Q: What surface does this minibinder cover? The target is from a Pseudomonadota heavy metal sensor signal transduction histidine kinase.

The target sequence: MKVLPMTWQRLVNDAGQTCPRCRDTGSEVQAAVERLRQALAPLGVEPQLQTQELSEATFLAEPVVSNRILINGEPIEHWLGAQTGTSPCCEQCGDNECRTLAMDGQTYEVIPQALIVRAGLIAATRMLDSTLPS

The 73-residue starting binder: GEEEEEEEEFAELEEEDKEALRLMLKLFRRAVSATSSGESRAEAIEEMERFFRKYPDGPIEDLKELLREELRR

Structure prediction before any mutation:
Amino acid sequence: MKVLPMTWQRLVNDAGQTCPRCRDTGSEVQAAVERLRQALAPLGVEPQLQTQELSEATFLAEPVVSNRILINGEPIEHWLGAQTGTSPCCEQCGDNECRTLAMDGQTYEVIPQALIVRAGLIAATRMLDSTLPS
Amino acid sequence: GEEEEEEEEFAELEEEDKEALRLMLKLFRRAVSATSSGESRAEAIEEMERFFRKYPDGPIEDLKELLREELRR
């Protein structure tokens, strides 16, 4: 059994709240992990999600770290061939630029589970490739 | 090769079947890349269906469903 590590990073303010794009992405991530678990089990791959809360200091220094998804240590954009972008944050994050994912002429503030599943499948391919006997 | 009997609890594929499926996933990745065309995606679907015909029913149905959904987008 091999583990496919997945990490979702988000700002959590002093009230324990996260912004709507992050909250909605969190729901998408959880759904994607469940689908990946079922789909990848025959390959002996188990996705394991860790959620990471970011301090305000980390967020203010680099806001795009919030709502970042890492799969096997690489950002989801790496697996998808997508680009990290920004758009104005919601009211809770003030006058900052928050993370978006840009792919195929579309920009996503909420990262859909379909893209997370796709990235997970691609990352699983790379993981299995590295263990292939030759 | 040794033939390994199916383990009921986990439904994990044999190593050679994992190898074949890994190659199919590489085709899937190419098909969903930014440079793929509709014709390239159709080719990937066809190759995936050929790989799927070699596997036991049940173990990969969730994976098959996910891959078909992604290639139909």

A: It covers a mostly helical surface, where the target's nonpolar Ala39, Pro42, Leu43, Val117, Leu121 and Ile122 lie among charged Arg35, Arg118 and Asp129. The binder meets it mainly with its first and third helices and its opening loop. All structures and binding outcomes here are computed predictions, not measurements. Each variant mutates the template, meaning the best binder so far, and is compared with it.

Q: Is binding stronger or weaker with leucine in place of Phe10, phenylalanine in place of Leu13, asparagine in place of Arg22 and leucine in place of Glu69?

A: Weaker, by prediction. In the template, Leu13 makes a backbone hydrogen bond with target Pro42, Arg22 rests on target Leu128 and Leu132, and Glu69 pairs with target Arg35. The variant cannot be placed reliably, so which contacts suffer is unclear.

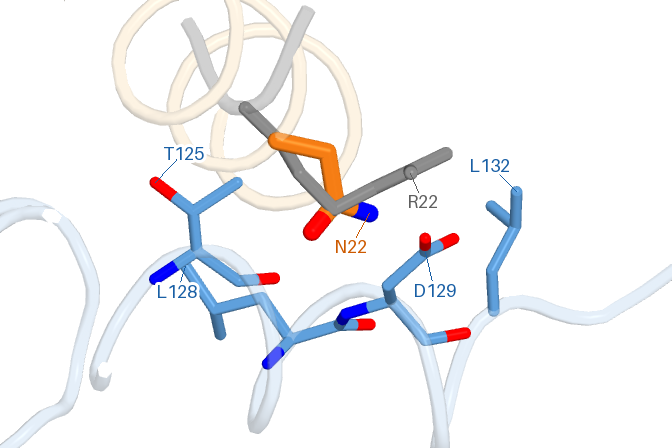
Asparagine (orange) in place of Arg22 (gray), overlaid on the template's pose, with target Thr125, Leu128, Asp129 and Leu132 (blue). The close-ups each come from a single predicted structure, whose polar contacts are dashed; the description keeps to bonds found in a majority of the models.

Q: Is methionine in place of Leu25, with leucine in place of Phe28, an upgrade?

A: No, a predicted downgrade. Leu25 and Phe28 sit against target Thr125 and Leu121 respectively, while the variant's pose is uncertain. Both replacements are nonpolar too, so shape may matter here.

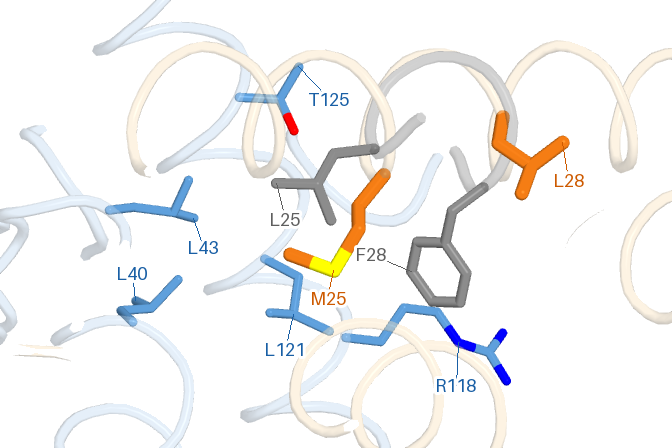
Methionine in place of Leu25 and leucine in place of Phe28, overlaid on the template's pose near target Leu43, Leu121 and Thr125.

Q: Would I regret ordering glutamine in place of Glu19 and valine in place of Leu67?

A: Not really; predicted binding is about unchanged, and the template stays. Glu19's contact with target Leu132 and Leu67's faint one with target Leu121 disappear, so both seem dispensable.

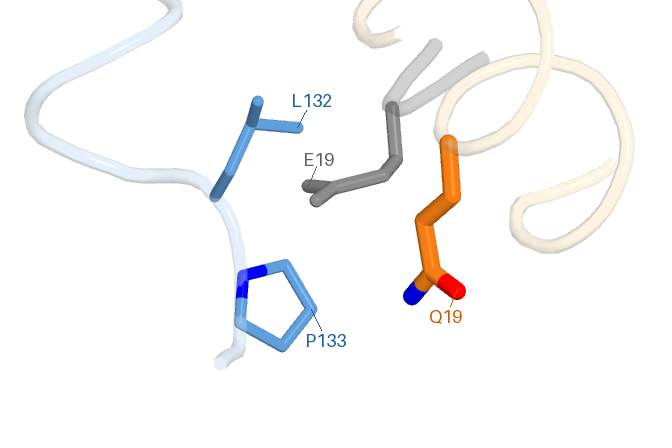
Glutamine in place of Glu19, near target Leu132 and Pro133.

Q: Do arginine in place of Glu7 and glutamine in place of Glu70 make a stronger binder or a weaker one?

A: A stronger one, as modelled, and it becomes the template. Gln70 trades a salt bridge with target Arg118 for hydrogen bonds to that residue and the backbone of target Ala114. An amide can donate hydrogen bonds as well as accept them, which may explain the gain. Arg7 makes no lasting contact, but its contribution cannot be separated.

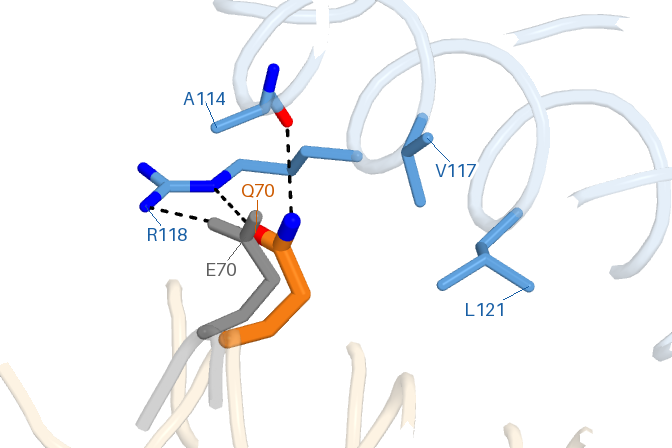
Glutamine in place of Glu70, near target Ala114 and Arg118.

Q: Is it an upgrade to put phenylalanine in place of Glu6, lysine in place of Glu12 and asparagine in place of Arg22?

A: No, a computed downgrade. Phe6 reaches target Pro42, but position 12 leaves target Gly44, and position 22 shifts from target Leu128 to Leu132. Binder Leu13 and Lys18 also release target Pro42 and Leu43, suggesting a displaced loop.

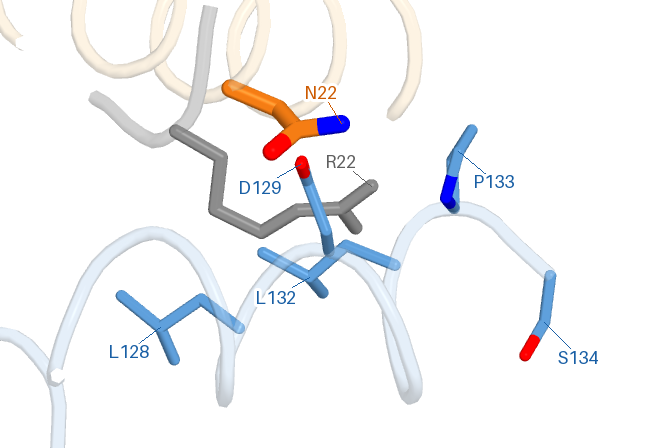
Asparagine in place of Arg22, near target Leu128 and Leu132.

Q: Would I regret tyrosine in place of Phe10 and asparagine in place of Arg73?

A: Not really; expected binding is much the same, so neither is kept. The old residues have no stable contacts, and the new ones only graze target Pro42 and Arg118 respectively.

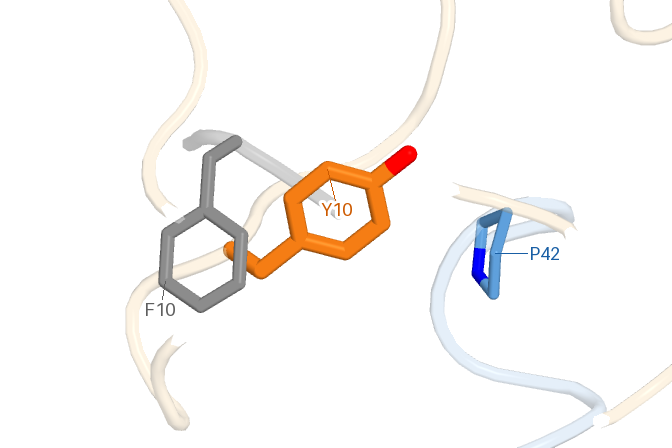
Tyrosine in place of Phe10, near target Pro42.

Q: Stronger or weaker with proline in place of Glu2, alanine in place of Glu9, lysine in place of Ala34 and histidine in place of Asp62?

A: Stronger in the prediction, and all four carry forward. Unlike the short alanine, Lys34 reaches target Gly81 and forms a salt bridge with target Asp104. His62 keeps the aspartate's contacts with target Gln38 and Ala39, while positions 2 and 9 stay unengaged. The lysine is a plausible contributor, though not isolated.

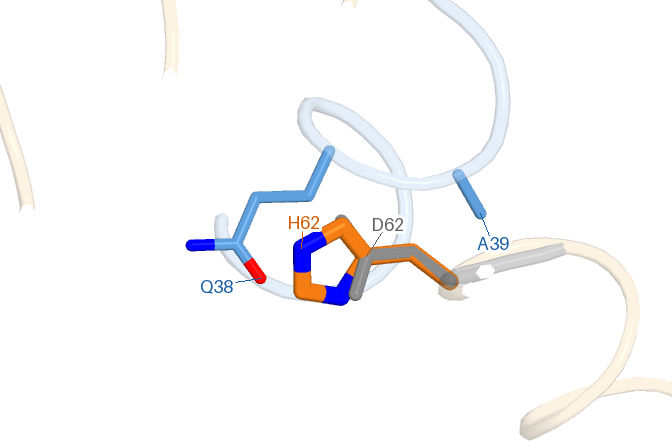
Histidine in place of Asp62, near target Gln38 and Ala39.

Q: Are aspartate in place of Glu12 and isoleucine in place of both Leu25 and Gln70 an upgrade?

A: No, a large predicted downgrade. Ile70 still touches target Arg118 but cannot make glutamine's side-chain hydrogen bonds. Position 25 loses target Leu43, position 12 loses target Gly44, and binder Leu13 again loses its backbone bond. Any of these could contribute.

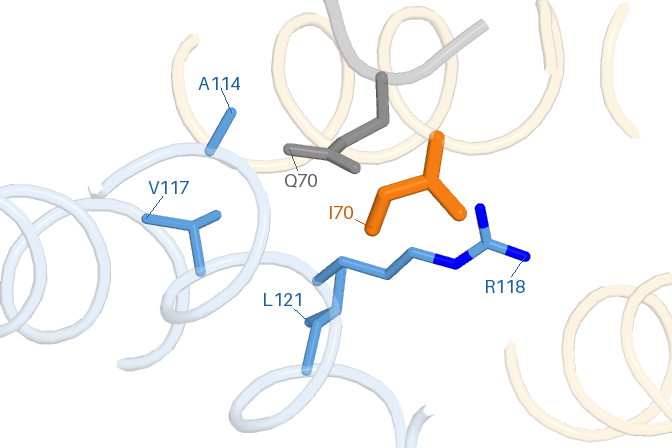
Isoleucine in place of Gln70, near target Ala114, Arg118 and Leu121.

Q: Would I regret tryptophan in place of both Phe28 and Glu69, with glutamate in place of Leu66?

A: Not really; modelled binding is about level, and the template stands. Glu66 gives up leucine's contact with target Val117 but takes over position 69's salt bridge to target Arg35. The larger Trp28 keeps target Leu121 and adds Ile122, so gains and losses may cancel.

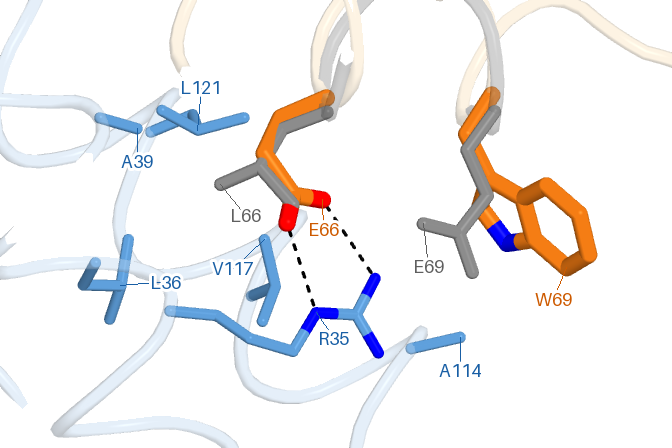
Glutamate in place of Leu66 and tryptophan in place of Glu69, near target Arg35, Ala39 and Val117.

Q: Does binding strengthen or weaken with asparagine in place of Arg7, glutamate in place of Leu21 and tyrosine in place of Leu66?

A: It is predicted to weaken greatly. Leu21 normally meets target Leu43, and Leu66 meets target Arg35, Ala39 and Val117. A charge at the first site or a bulky ring at the second may fit poorly, but there is no dependable pose to confirm it.

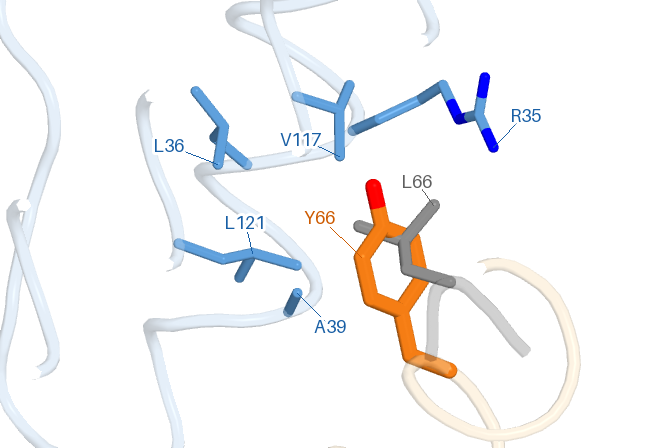
Tyrosine in place of Leu66, near target Arg35, Ala39 and Val117.

Q: Is tyrosine in place of Phe10, with arginine in place of both Lys26 and Glu65, an upgrade?

A: Yes, a predicted upgrade, and the new template. All three old residues only brush the target. Tyr10 now hydrogen-bonds to target Glu34 and Gln38, Arg26 forms a salt bridge with target Asp129, and Arg65 has no regular partner. The earlier variant with Tyr10 shows no gain, so any benefit from it may depend on context.

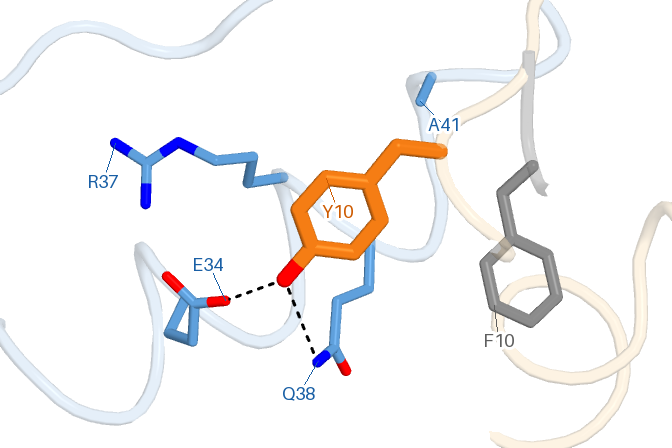
Tyrosine in place of Phe10, near target Glu34, Gln38 and Ala41.

Q: Would I regret histidine in place of Leu66 and aspartate in place of Glu69?

A: Probably; computed binding gets far worse. His66 loses leucine's contacts with target Ala39 and Leu121, and the shorter Asp69 loses the bridge to target Arg35. Unlike Glu66 earlier, histidine supplies no substitute bridge, which may explain the difference.

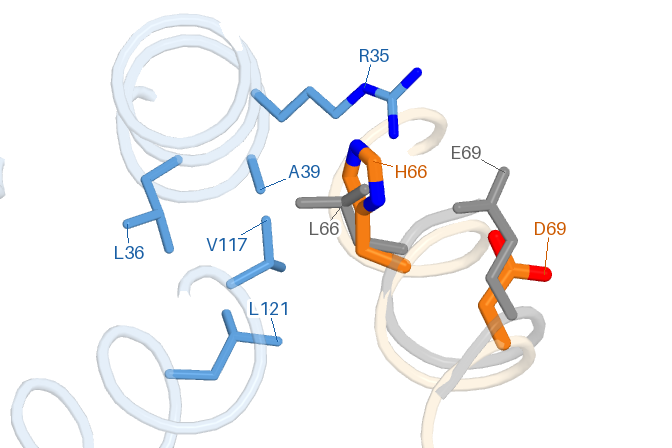
Histidine in place of Leu66 and aspartate in place of Glu69, near target Arg35, Ala39 and Leu121.

Q: Stronger or weaker with arginine in place of Tyr10 and tyrosine in place of Arg26?

A: Much weaker, as predicted. Arg10 lacks the hydrogen bonds to target Glu34 and Gln38, and uncharged Tyr26 lies against target Leu132 instead of pairing with Asp129. At least one of those polar links probably matters.

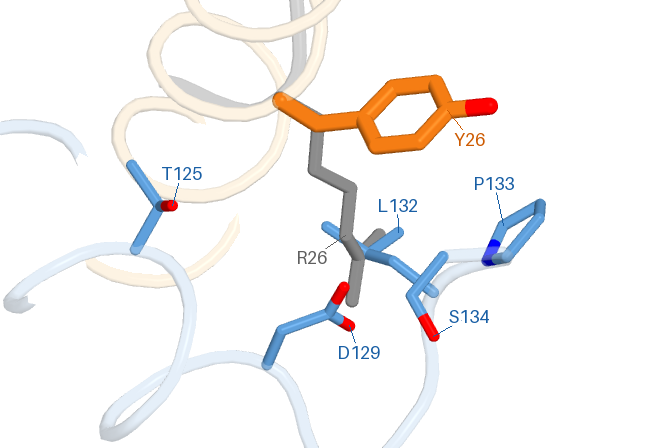
Tyrosine in place of Arg26, near target Asp129 and Leu132.

Q: Is valine in place of Ala11, with aspartate in place of Glu12, an upgrade?

A: No, a modelled downgrade. Position 11 loses its light touch on target Ala41 and Pro42, and position 12 leaves target Gly44. Aspartate keeps the charge, so reach or loop shape may be the issue.

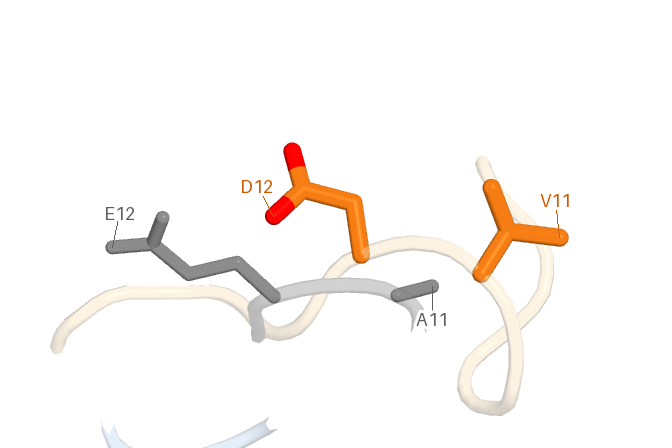
Aspartate in place of Glu12 and valine in place of Ala11, with the template overlaid on the variant's pose and no target residue close enough to draw.

Q: Would I regret glutamine in place of Leu25, isoleucine in place of Arg26, proline in place of Phe28 and tyrosine in place of His62?

A: Probably; expected binding falls sharply. The first three template residues contact target Leu43, Leu121, Thr125 and Asp129, whereas the variant finds no convincing placement. Proline may disrupt the helix, glutamine is more polar than leucine, and isoleucine cannot form a salt bridge.

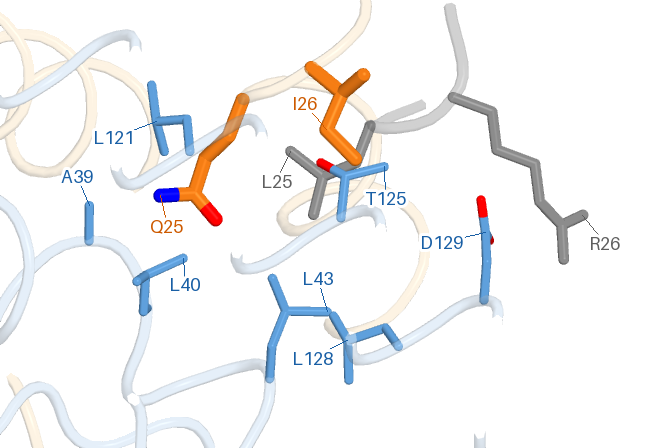
Glutamine in place of Leu25 and isoleucine in place of Arg26, overlaid on the template's pose near target Leu43, Thr125 and Asp129.

Q: Is the binder stronger or weaker with lysine in place of Arg29 and leucine in place of Phe51?

A: Stronger by prediction, and both are kept. The contacts do not clearly explain why. Lys29 retains target Ile122 and Thr125, loses a bridge to target Asp129 and remains near the like-charged target Arg126. Position 51 stays off the interface, although binder Leu21 gains target Pro42, perhaps through repacking.

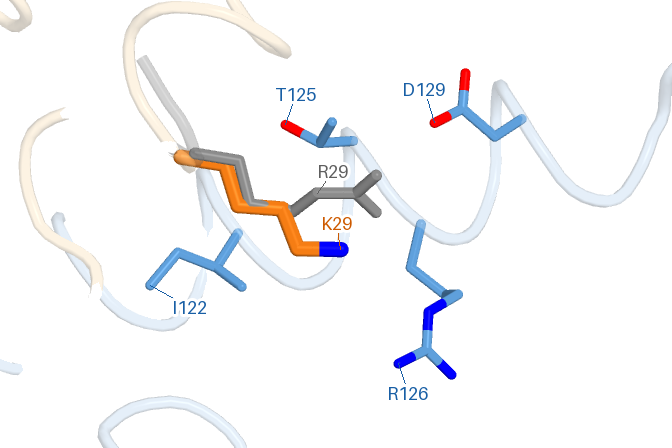
Lysine in place of Arg29, near target Ile122, Thr125, Arg126 and Asp129.

Q: Which design is best overall?

A: That one, predicted to bind far better than the start: GPEEEEREAYAELEEEDKEALRLMLRLFKRAVSKTSSGESRAEAIEEMERLFRKYPDGPIEHLKRLLREQLRR

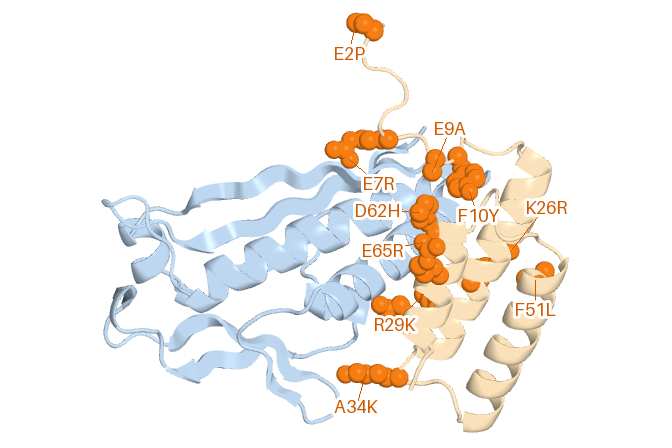
The final complex, with the target pale blue, the binder pale orange and side chains that differ from the start as orange spheres.

Q: What does this target want from a binder?

A: The predictions favor a nonpolar center: binder Leu21 and Leu25 over target Leu43, an aromatic residue at 28 over target Leu121, and Leu66 against target Ala39 and Val117. In the loop, they favor Glu12 beside target Gly44 and Leu13's backbone bonded to target Pro42.

Around that center, they favor matched polar partners: Arg26 for target Asp129, Gln70 for target Ala114 and Arg118, and a glutamate within reach of target Arg35. Binder Tyr10, Lys29 and Lys34 also accompany gains, although Tyr10's hydrogen bonds and Lys34's salt bridge are absent from the final model.

They disfavor replacing the binder's Glu12 or Leu25, putting asparagine at 22, a charge at 21, proline at 28 or a polar ring at 66. Those mutations all come with others, so each warning remains an inference.